Designing an antibody Fv against the HscB oligomerisation domain

Our target was a Bacillales protein containing the C-terminal oligomerisation domain of the co-chaperone HscB. The site was a largely helical surface, with tyrosines set among charged and polar side chains.

The target sequence, possibly just one domain of the protein: MINMIVYQEADLRQKVSRCIEYIQEALQNRDYETMAIEISELQYLVRQLQELERKEARRQQLLSIIRDMQRRGIQIDFVKLGEERNA

The starting Fv: VH: EVQLQESGPGLAKPSQTLSLTCSVTGSSYNRRDWNWIRKFPGNKLEYMGYIGVLDRINYNPSLKSQISITRDTSKNHYYLQLNSVTTEDTATYYCARPGKSRRVMDVWGTGTTVTVSS VL: DIVLTQSPASLPVSLGQRATISCRASKSLTDDGDLNMHWYQQKPGQPPKPLIYLIVLQASGVPARFSGSGSGTDFTLNIHPVEEEDAATYYCQHESESSTTFGGGTKLEIK

Computed backbone of the complex, before any changes:
């Protein structure tokens, strides 16, 4: 029911956006030490977003498999009904 | 570890200007949004405003005509000024810092209580 | 300009039971992609501390017995099982670029 990846991505995207703002402020104030810290944090956050992207791709593959299994279950029920009709 | 501590007058009279200080200590990453929130008798919380990155200031519209939030980054101090107070401004005042995002206030001061009475 | 209505205002509960706290927004949030609903706990004599952010995500160090859910206008904080240390006031919060509002609070009391 709840796809936690949606919320985790929203959280990470918000953190990235703020990190970019901090980099802009640090550049404006010539605070290159803070800028370097924020750039390192940004790299980490991007890696986390890339990992979520891989997790979502895996989740979609599993959902596709589950849908195929459900469709095969429905087809089995139709064959059973056809056998009962032949007399 | 970052710590926030509010200080203020404790008592104020109606029509006066209330001045509060938030002192930030510890290994603070001081380029964040710095927020003020107050809690009224009866436990209702009211967001007051912030001063943040890129010199952005944002005030609760209901307080816009009375409020001023400023900072002194050399002292790592953040100030709240509230003009023309009434007895309805009696509250515990908190300063708070969000984490890396502005979504949740993850560090709060202990609060300073201000009573406004004649 | 969103009004948050919490219910109940006071919630007595026995140890080990489930506590359910509701927060209703004056307009739909998730239909517009707005996930900025958060929950705080405030124990007597302490400042508020975050519990849940973005409707469902647990803040650092928060026990698994705290969970959040909701969509549209209706949001819920669940505590199960309730423990003695959970006696506190709970607040929902919505935030945006232009405004931040809190619900009126729900006081959880242990019977």
């Amino acid at each position: 029911m709840i796809n936690m990846i949606v919320y985790q991505e929203a959280d990470l995207r918000q953190k990235v956006s703020r990190c970019i703002e901090y980099i802009q402020e640090a550049l404006q104030n010539r605070d290159y030490e803070t800028m370097a810290i924020e750039i390192s944090e940004l790299q980490y956050l991007v890696r986390q977003l890339q990992e979520l992207e891989r997790k979502e791709a895996r989740r979609q593959q599993l959902l596709s498999i589950i849908r195929d299994m459900q469709r095969r279950g429905i087809q089995i029920d139709f064959v059973k009904l056809g056998e009962e009709r032949n007399a | 570890e970052v710590q926030l501590q509010e200080s203020g007058p404790g008592l104020a009279k109606p029509s006066q200007t209330l001045s509060l200080t938030c002192s930030v200590t510890g290994s603070s990453y001081n380029r964040r949004d710095w927020n003020w929130i107050r809690k009224f008798p009866g436990n209702k919380l009211e967001y007051m405003g912030y001063i943040g990155v890129l010199d952005r200031i944002n005030y609760n519209p209901s307080l816009k005509s009375q409020i001023s939030i400023t900072r002194d980054t050399s002292k790592n101090h953040y100030y709240l000024q509230l003009n023309s107070v009434t007895t309805e401004d009696t509250a515990t005042y908190y300063c708070a810092r969000p984490g890396k995002s502005r979504r949740v206030m993850d560090v709060w001061g202990t609060g300073t209580t201000v009573t406004v009475s004649s | 300009d969103i009004v948050l209505t919490q219910s109940p205002a006071s919630l007595p509960v026995s140890l080990g039971q489930r506590a359910t706290i509701s927060c209703r927004a004056s307009k739909s949030l998730t239909d517009d992609g707005d996930l900025n609903m958060h929950w705080y706990q405030q124990k007597p004599g302490q400042p508020p501390k975050p519990l849940i952010y973005l409707i469902v995500l647990q803040a650092s160090g928060v026990p698994a017995r705290f969970s959040g859910s909701g969509s549209g206008t209706d949001f819920t904080l669940n505590i199960h099982p309730v423990e003695e240390e959970d006696a506190a006031t709970y607040y929902c919060q919505h935030e945006s670029e232009s405004s931040t509002t809190f619900g009126g609070g729900t006081k959880l009391e242990i019977k």

All structures came from modelling and all binding effects were predicted from those models, with nothing measured. Numbering runs sequentially along each chain. H: marks the heavy chain, L: the light chain, and target residues have no prefix.

At the start, the light chain covered M4, Y7, A10, D11 and Q14, while the heavy chain reached from Q14 across Y22 and E25 to E38. Each round made one or more swaps in the template, the best design so far.

Round 1. Introducing H:Y29M/H:R32S/H:L54D/L:L54R was predicted to lower binding. H:Y29 had hydrogen-bonded to E38, H:R32 had rested on Y22, H:L54 on Q24 and E25, and L:L54 on A10, D11 and Q14. The variant could not be placed reliably. An aspartate beside E25 may have been repelled, but no swap could be singled out.

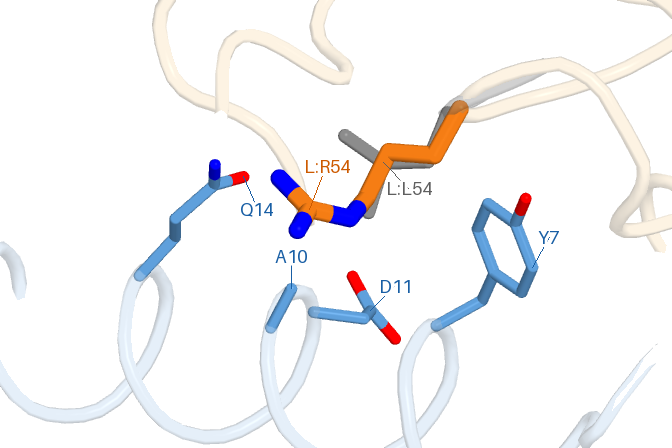
L:L54R near Y7, A10, D11 and Q14, laid onto the template's pose, with the old side chain gray, the new one orange and target residues blue. The close-ups each come from a single predicted structure, whose polar contacts are dashed; the text follows the consensus of the predictions, so the two can differ.

Round 2. Taken as a pair, L:L35F/L:L57Y appeared to disfavor binding strongly in the prediction. Both leucines had lain against Y7, with L:L57 of CDR-L2 also reaching Q8 and D11. No trustworthy pose emerged. Aromatic rings can pair well with tyrosine, but these may have been too bulky.

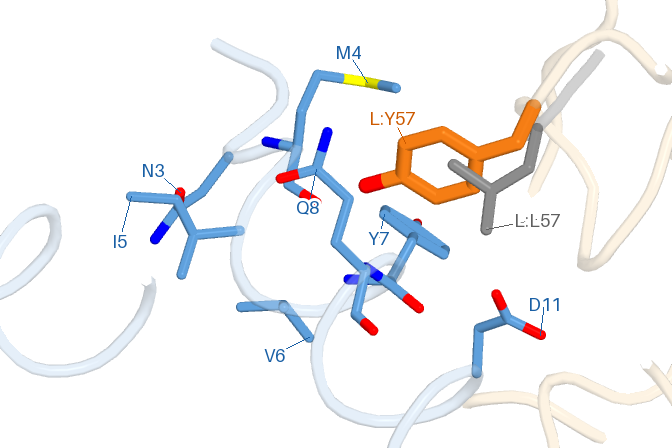
L:L57Y laid onto the template's pose, near M4, Y7, Q8 and D11.

Round 3. Swapped into the template, L:Y53D/L:V56I impaired predicted binding. The framework residue L:Y53 had hydrogen-bonded to D11, and L:V56 had sat against M4 and Y7. The new pose was uncertain, though replacing a hydrogen-bond donor with an acid beside D11 was a plausible cost.

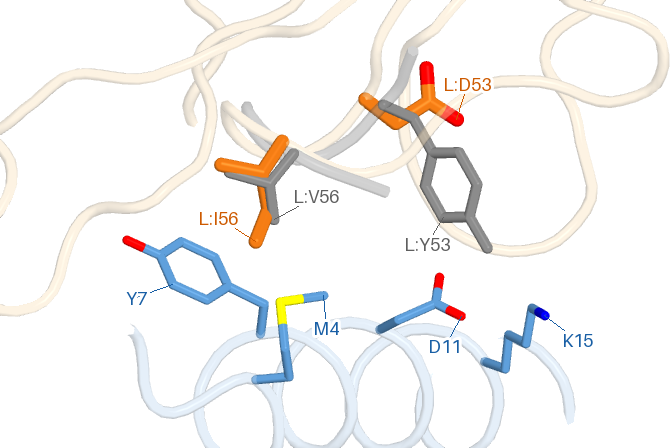
L:V56I and L:Y53D with M4, Y7, D11 and K15.

Round 4. With H:Y29F/L:N36F/L:L54R/L:L57F, the modelled association deteriorated sharply. The first two swaps removed groups that had hydrogen-bonded to E38 and Q14, respectively. The others replaced leucines lying against D11 and its neighbors. Without a dependable pose, lost bonds and crowding both remained possible causes.

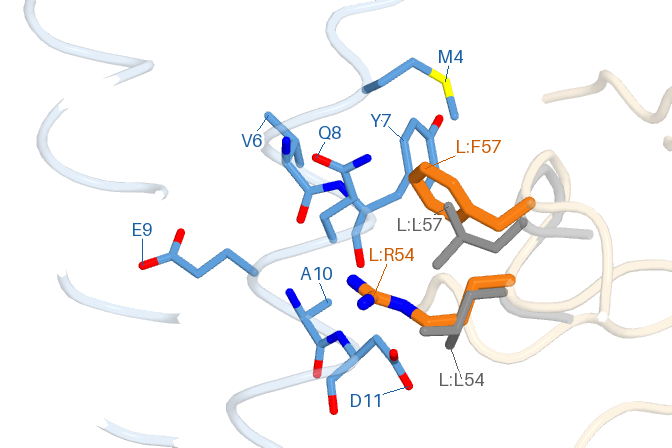
L:L54R and L:L57F laid onto the template's pose, near Y7, Q8, A10 and D11.

Round 5. Checked in silico, H:K100R looked like an upgrade. The lysine in CDR-H3 had lain against K15, another positive side chain. The arginine instead formed a salt bridge with E38, leaned on Y22 and hydrogen-bonded to it through the backbone. Its longer reach and flat, charged tip probably suited an acid next to an aromatic ring. This became the template.

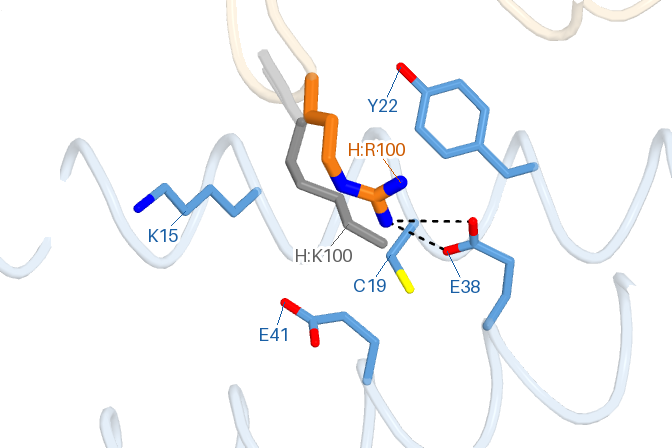
H:K100R with K15, Y22, E38 and E41.

Round 6. Introducing H:V53H/L:L54T was predicted to lower binding greatly. H:V53 in CDR-H2 had nestled against E21, Y22 and E25, and L:L54 against A10 and D11. The model found no convincing placement. Both swaps made a nonpolar contact more polar and changed its shape, so either could have spoiled the fit.

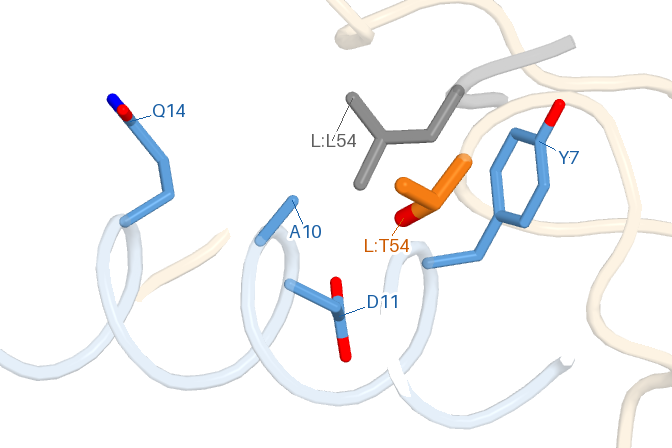
L:L54T with Y7, A10, D11 and Q14.

Round 7. Taken together, H:R102E/H:R103P appeared to favor binding in the model. In the template, H:R102 had formed a salt bridge with D11 but sat near K15, while H:R103 sat near R18. The glutamate made no lasting contact, the proline only grazed Q14, and L:Y53 regained its hydrogen bond to D11. Relief of repulsion between positive charges probably outweighed the lost salt bridge. Both swaps were carried forward.

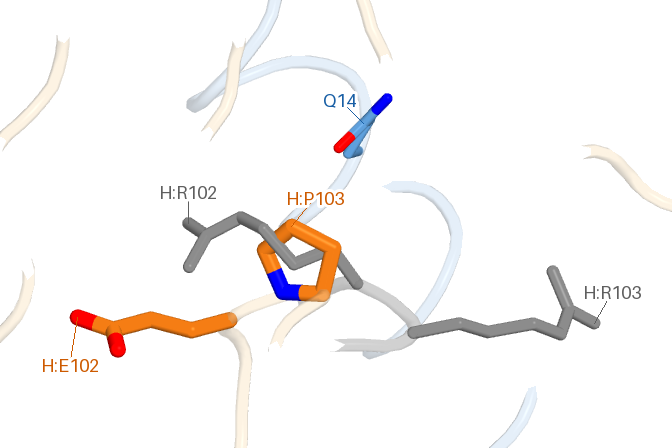
H:R102E and H:R103P near Q14, with the old binder laid onto the variant's pose.

Round 8. Swapped into the template, H:R100W/H:S101Y/H:P103Y/L:I55M severely impaired predicted binding. It removed the salt bridge from H:R100 to E38, put large rings where small residues had brushed K15 and Q14, and altered the L:I55 contact with Y7. No reliable pose was found, and CDR-H3 may simply have been overfilled.

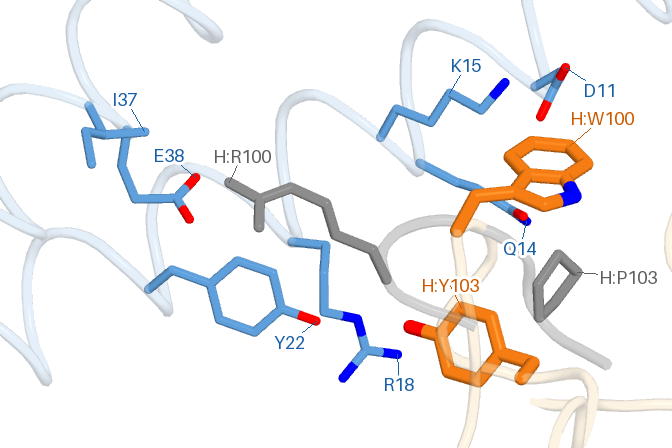
H:R100W and H:P103Y laid onto the template's pose, near Q14, R18, Y22 and E38.

Round 9. With H:S101Q, the modelled association seemed to hold. Serine had only skimmed K15, whereas the longer glutamine settled against it. That added contact made no clear difference, and the template stayed as it was.

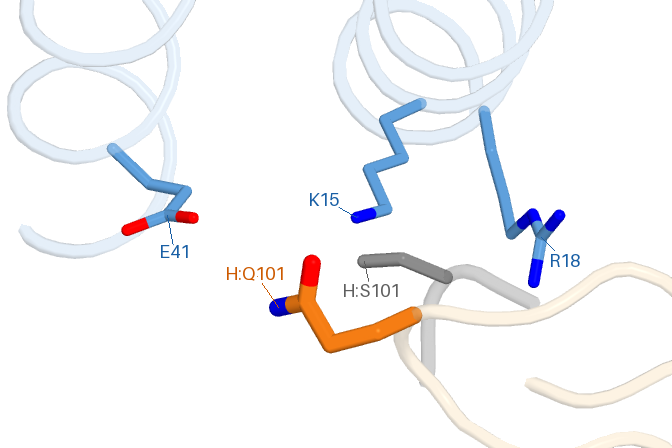
H:S101Q with K15, R18 and E41.

Round 10. Checked in silico, H:L54Y/L:N36S looked like a downgrade. The serine preserved the hydrogen bond to Q14, but the pose shifted. H:L54 had contacted E21, Q24 and E25, with a backbone hydrogen bond to E25. The tyrosine lay along E25, A26 and N29 and bonded to D31 instead. H:R31 traded its salt bridge with D31 for one with E38, H:R56 paired with E25, and H:V53 left E21. The new contacts apparently did not repay those lost.

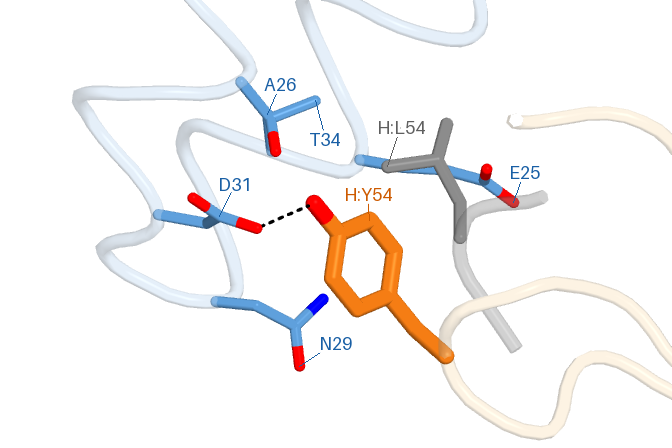
H:L54Y near E25, A26, N29 and D31, with the old binder laid onto the variant's pose.

Round 11. Introducing H:R31L/L:N36Q/L:Y53K/L:L54H was predicted to lower binding substantially. H:L31 touched Y22 and E25 but lacked the arginine's salt bridge to D31. L:Q36 lost the hydrogen bond to Q14, and L:H54 kept D11 but left A10. L:K53 formed a salt bridge with D11, yet came close to K15. The lost contacts and that repulsion seemingly outweighed the new charge pairs, which included H:R71 with E25 and H:E102 with K15.

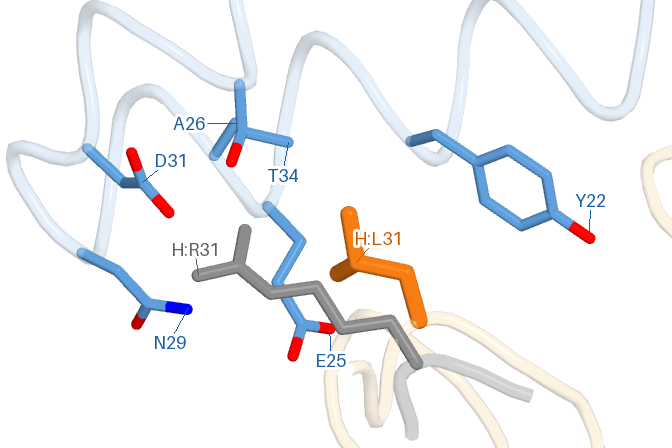
H:R31L with Y22, E25, A26 and D31.

Round 12. Taken on its own, H:N30R appeared binding-neutral in the prediction. Neither side chain at this CDR-H1 position held a contact with the target, though H:Y29 slipped off T34. The added charge evidently found no partner, and it was not kept.

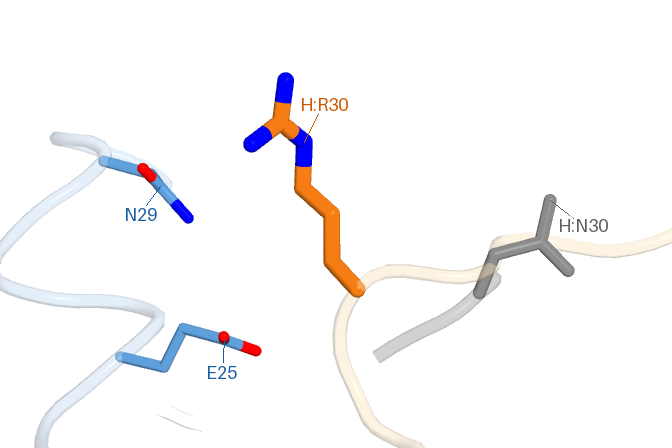
H:N30R near E25 and N29, with the old binder laid onto the variant's pose.

Round 13. Swapped into the template, H:R31T/L:L35M/L:L54Q/L:I55W badly impaired predicted binding. Threonine could not reproduce the salt bridge to D31, and the light-chain swaps reshaped the nonpolar surface facing Y7, A10 and D11. The pose was too uncertain to show which mattered.

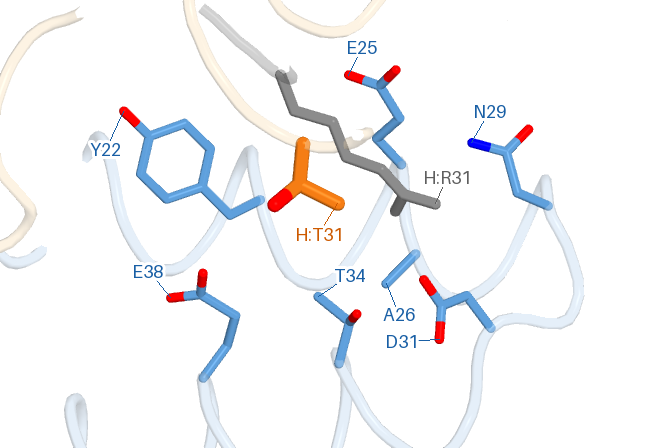
H:R31T with Y22, E25, D31 and T34.

Round 14. With H:R31Y, the modelled association stayed about level. The arginine had contacted E25 and formed its salt bridge with D31. The tyrosine spread across Y22, E25, A26, D31 and T34 and hydrogen-bonded to N29 and D31, while H:R71 paired with E25. Broader packing seemed only to offset the lost charge pair, so the template was unchanged.

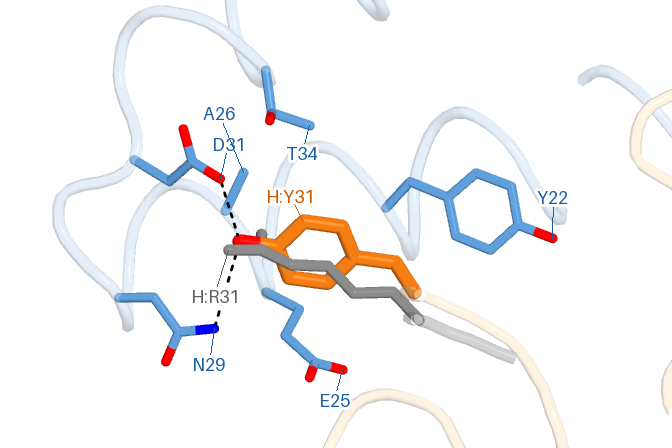
H:R31Y with Y22, E25, A26, N29, D31 and T34.

Round 15. Checked in silico, H:R31Y/H:D55N/H:R100H/H:S101Q looked like an upgrade. H:Y31 again covered the patch from Y22 to T34 and bonded to D31. H:D55N removed an acid that had brushed E25, leaving no stable contact. H:H100 lay against Y22 and E38, replacing the salt bridge to E38 with a hydrogen bond. H:Q101 rested on K15, bonded to it through the backbone, and now also bonded to E41. H:R31Y and H:S101Q had each been neutral alone, so the gain could have come from the other swaps or from the combination. All four were kept.

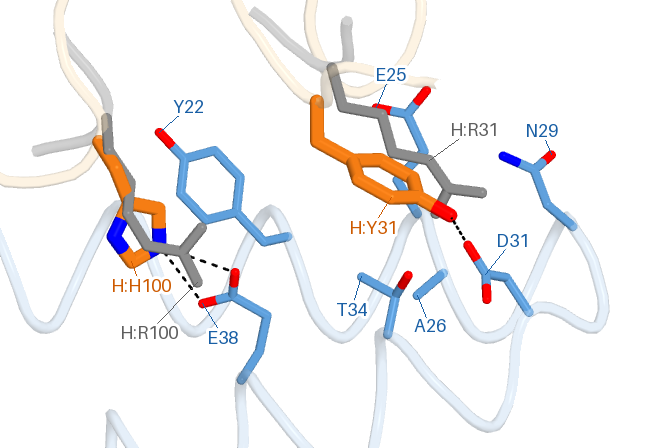
H:R31Y and H:R100H with Y22, E25, D31, T34 and E38.

That design was the best overall, predicted to bind far better than the start, with moderate confidence in its interface. It carried H:R31Y/H:D55N/H:K100H/H:S101Q/H:R102E/H:R103P.

Its sequence: VH: EVQLQESGPGLAKPSQTLSLTCSVTGSSYNYRDWNWIRKFPGNKLEYMGYIGVLNRINYNPSLKSQISITRDTSKNHYYLQLNSVTTEDTATYYCARPGHQEPVMDVWGTGTTVTVSS VL: DIVLTQSPASLPVSLGQRATISCRASKSLTDDGDLNMHWYQQKPGQPPKPLIYLIVLQASGVPARFSGSGSGTDFTLNIHPVEEEDAATYYCQHESESSTTFGGGTKLEIK

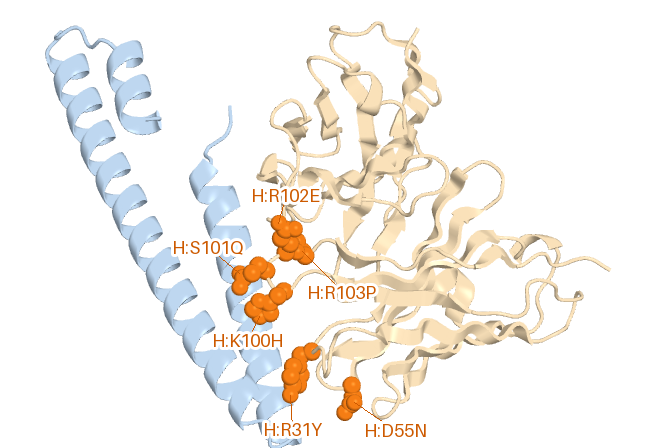
The whole final complex, with the target pale blue, the binder pale orange and side chains that differ from the start as orange spheres.

So what did this target want? On the light chain, the predictions favored aliphatic side chains at L:L35 and L:L54 through L:L57, covering M4, Y7, A10 and D11. Beside them, L:Y53 and L:N36 supplied neutral hydrogen bonds to D11 and Q14. Every variant that altered these positions fared worse, though none was changed alone.

On the heavy chain, the predictions favored aliphatic H:V53 and H:L54 along E21 to E25, with H:R56 pairing with E21. Either arginine or tyrosine suited H:31, bonding to D31. H:100 did best with a flat, polar side chain, arginine or histidine, that could reach Y22 and E38. In the final combination, glutamine at H:101 linked K15 and E41.

The predictions argued against positive charges near K15 and R18, acids facing D11 or E25, and bulky rings crowded around Y7 or piled into CDR-H3. Extra contacts alone did not assure stronger predicted binding.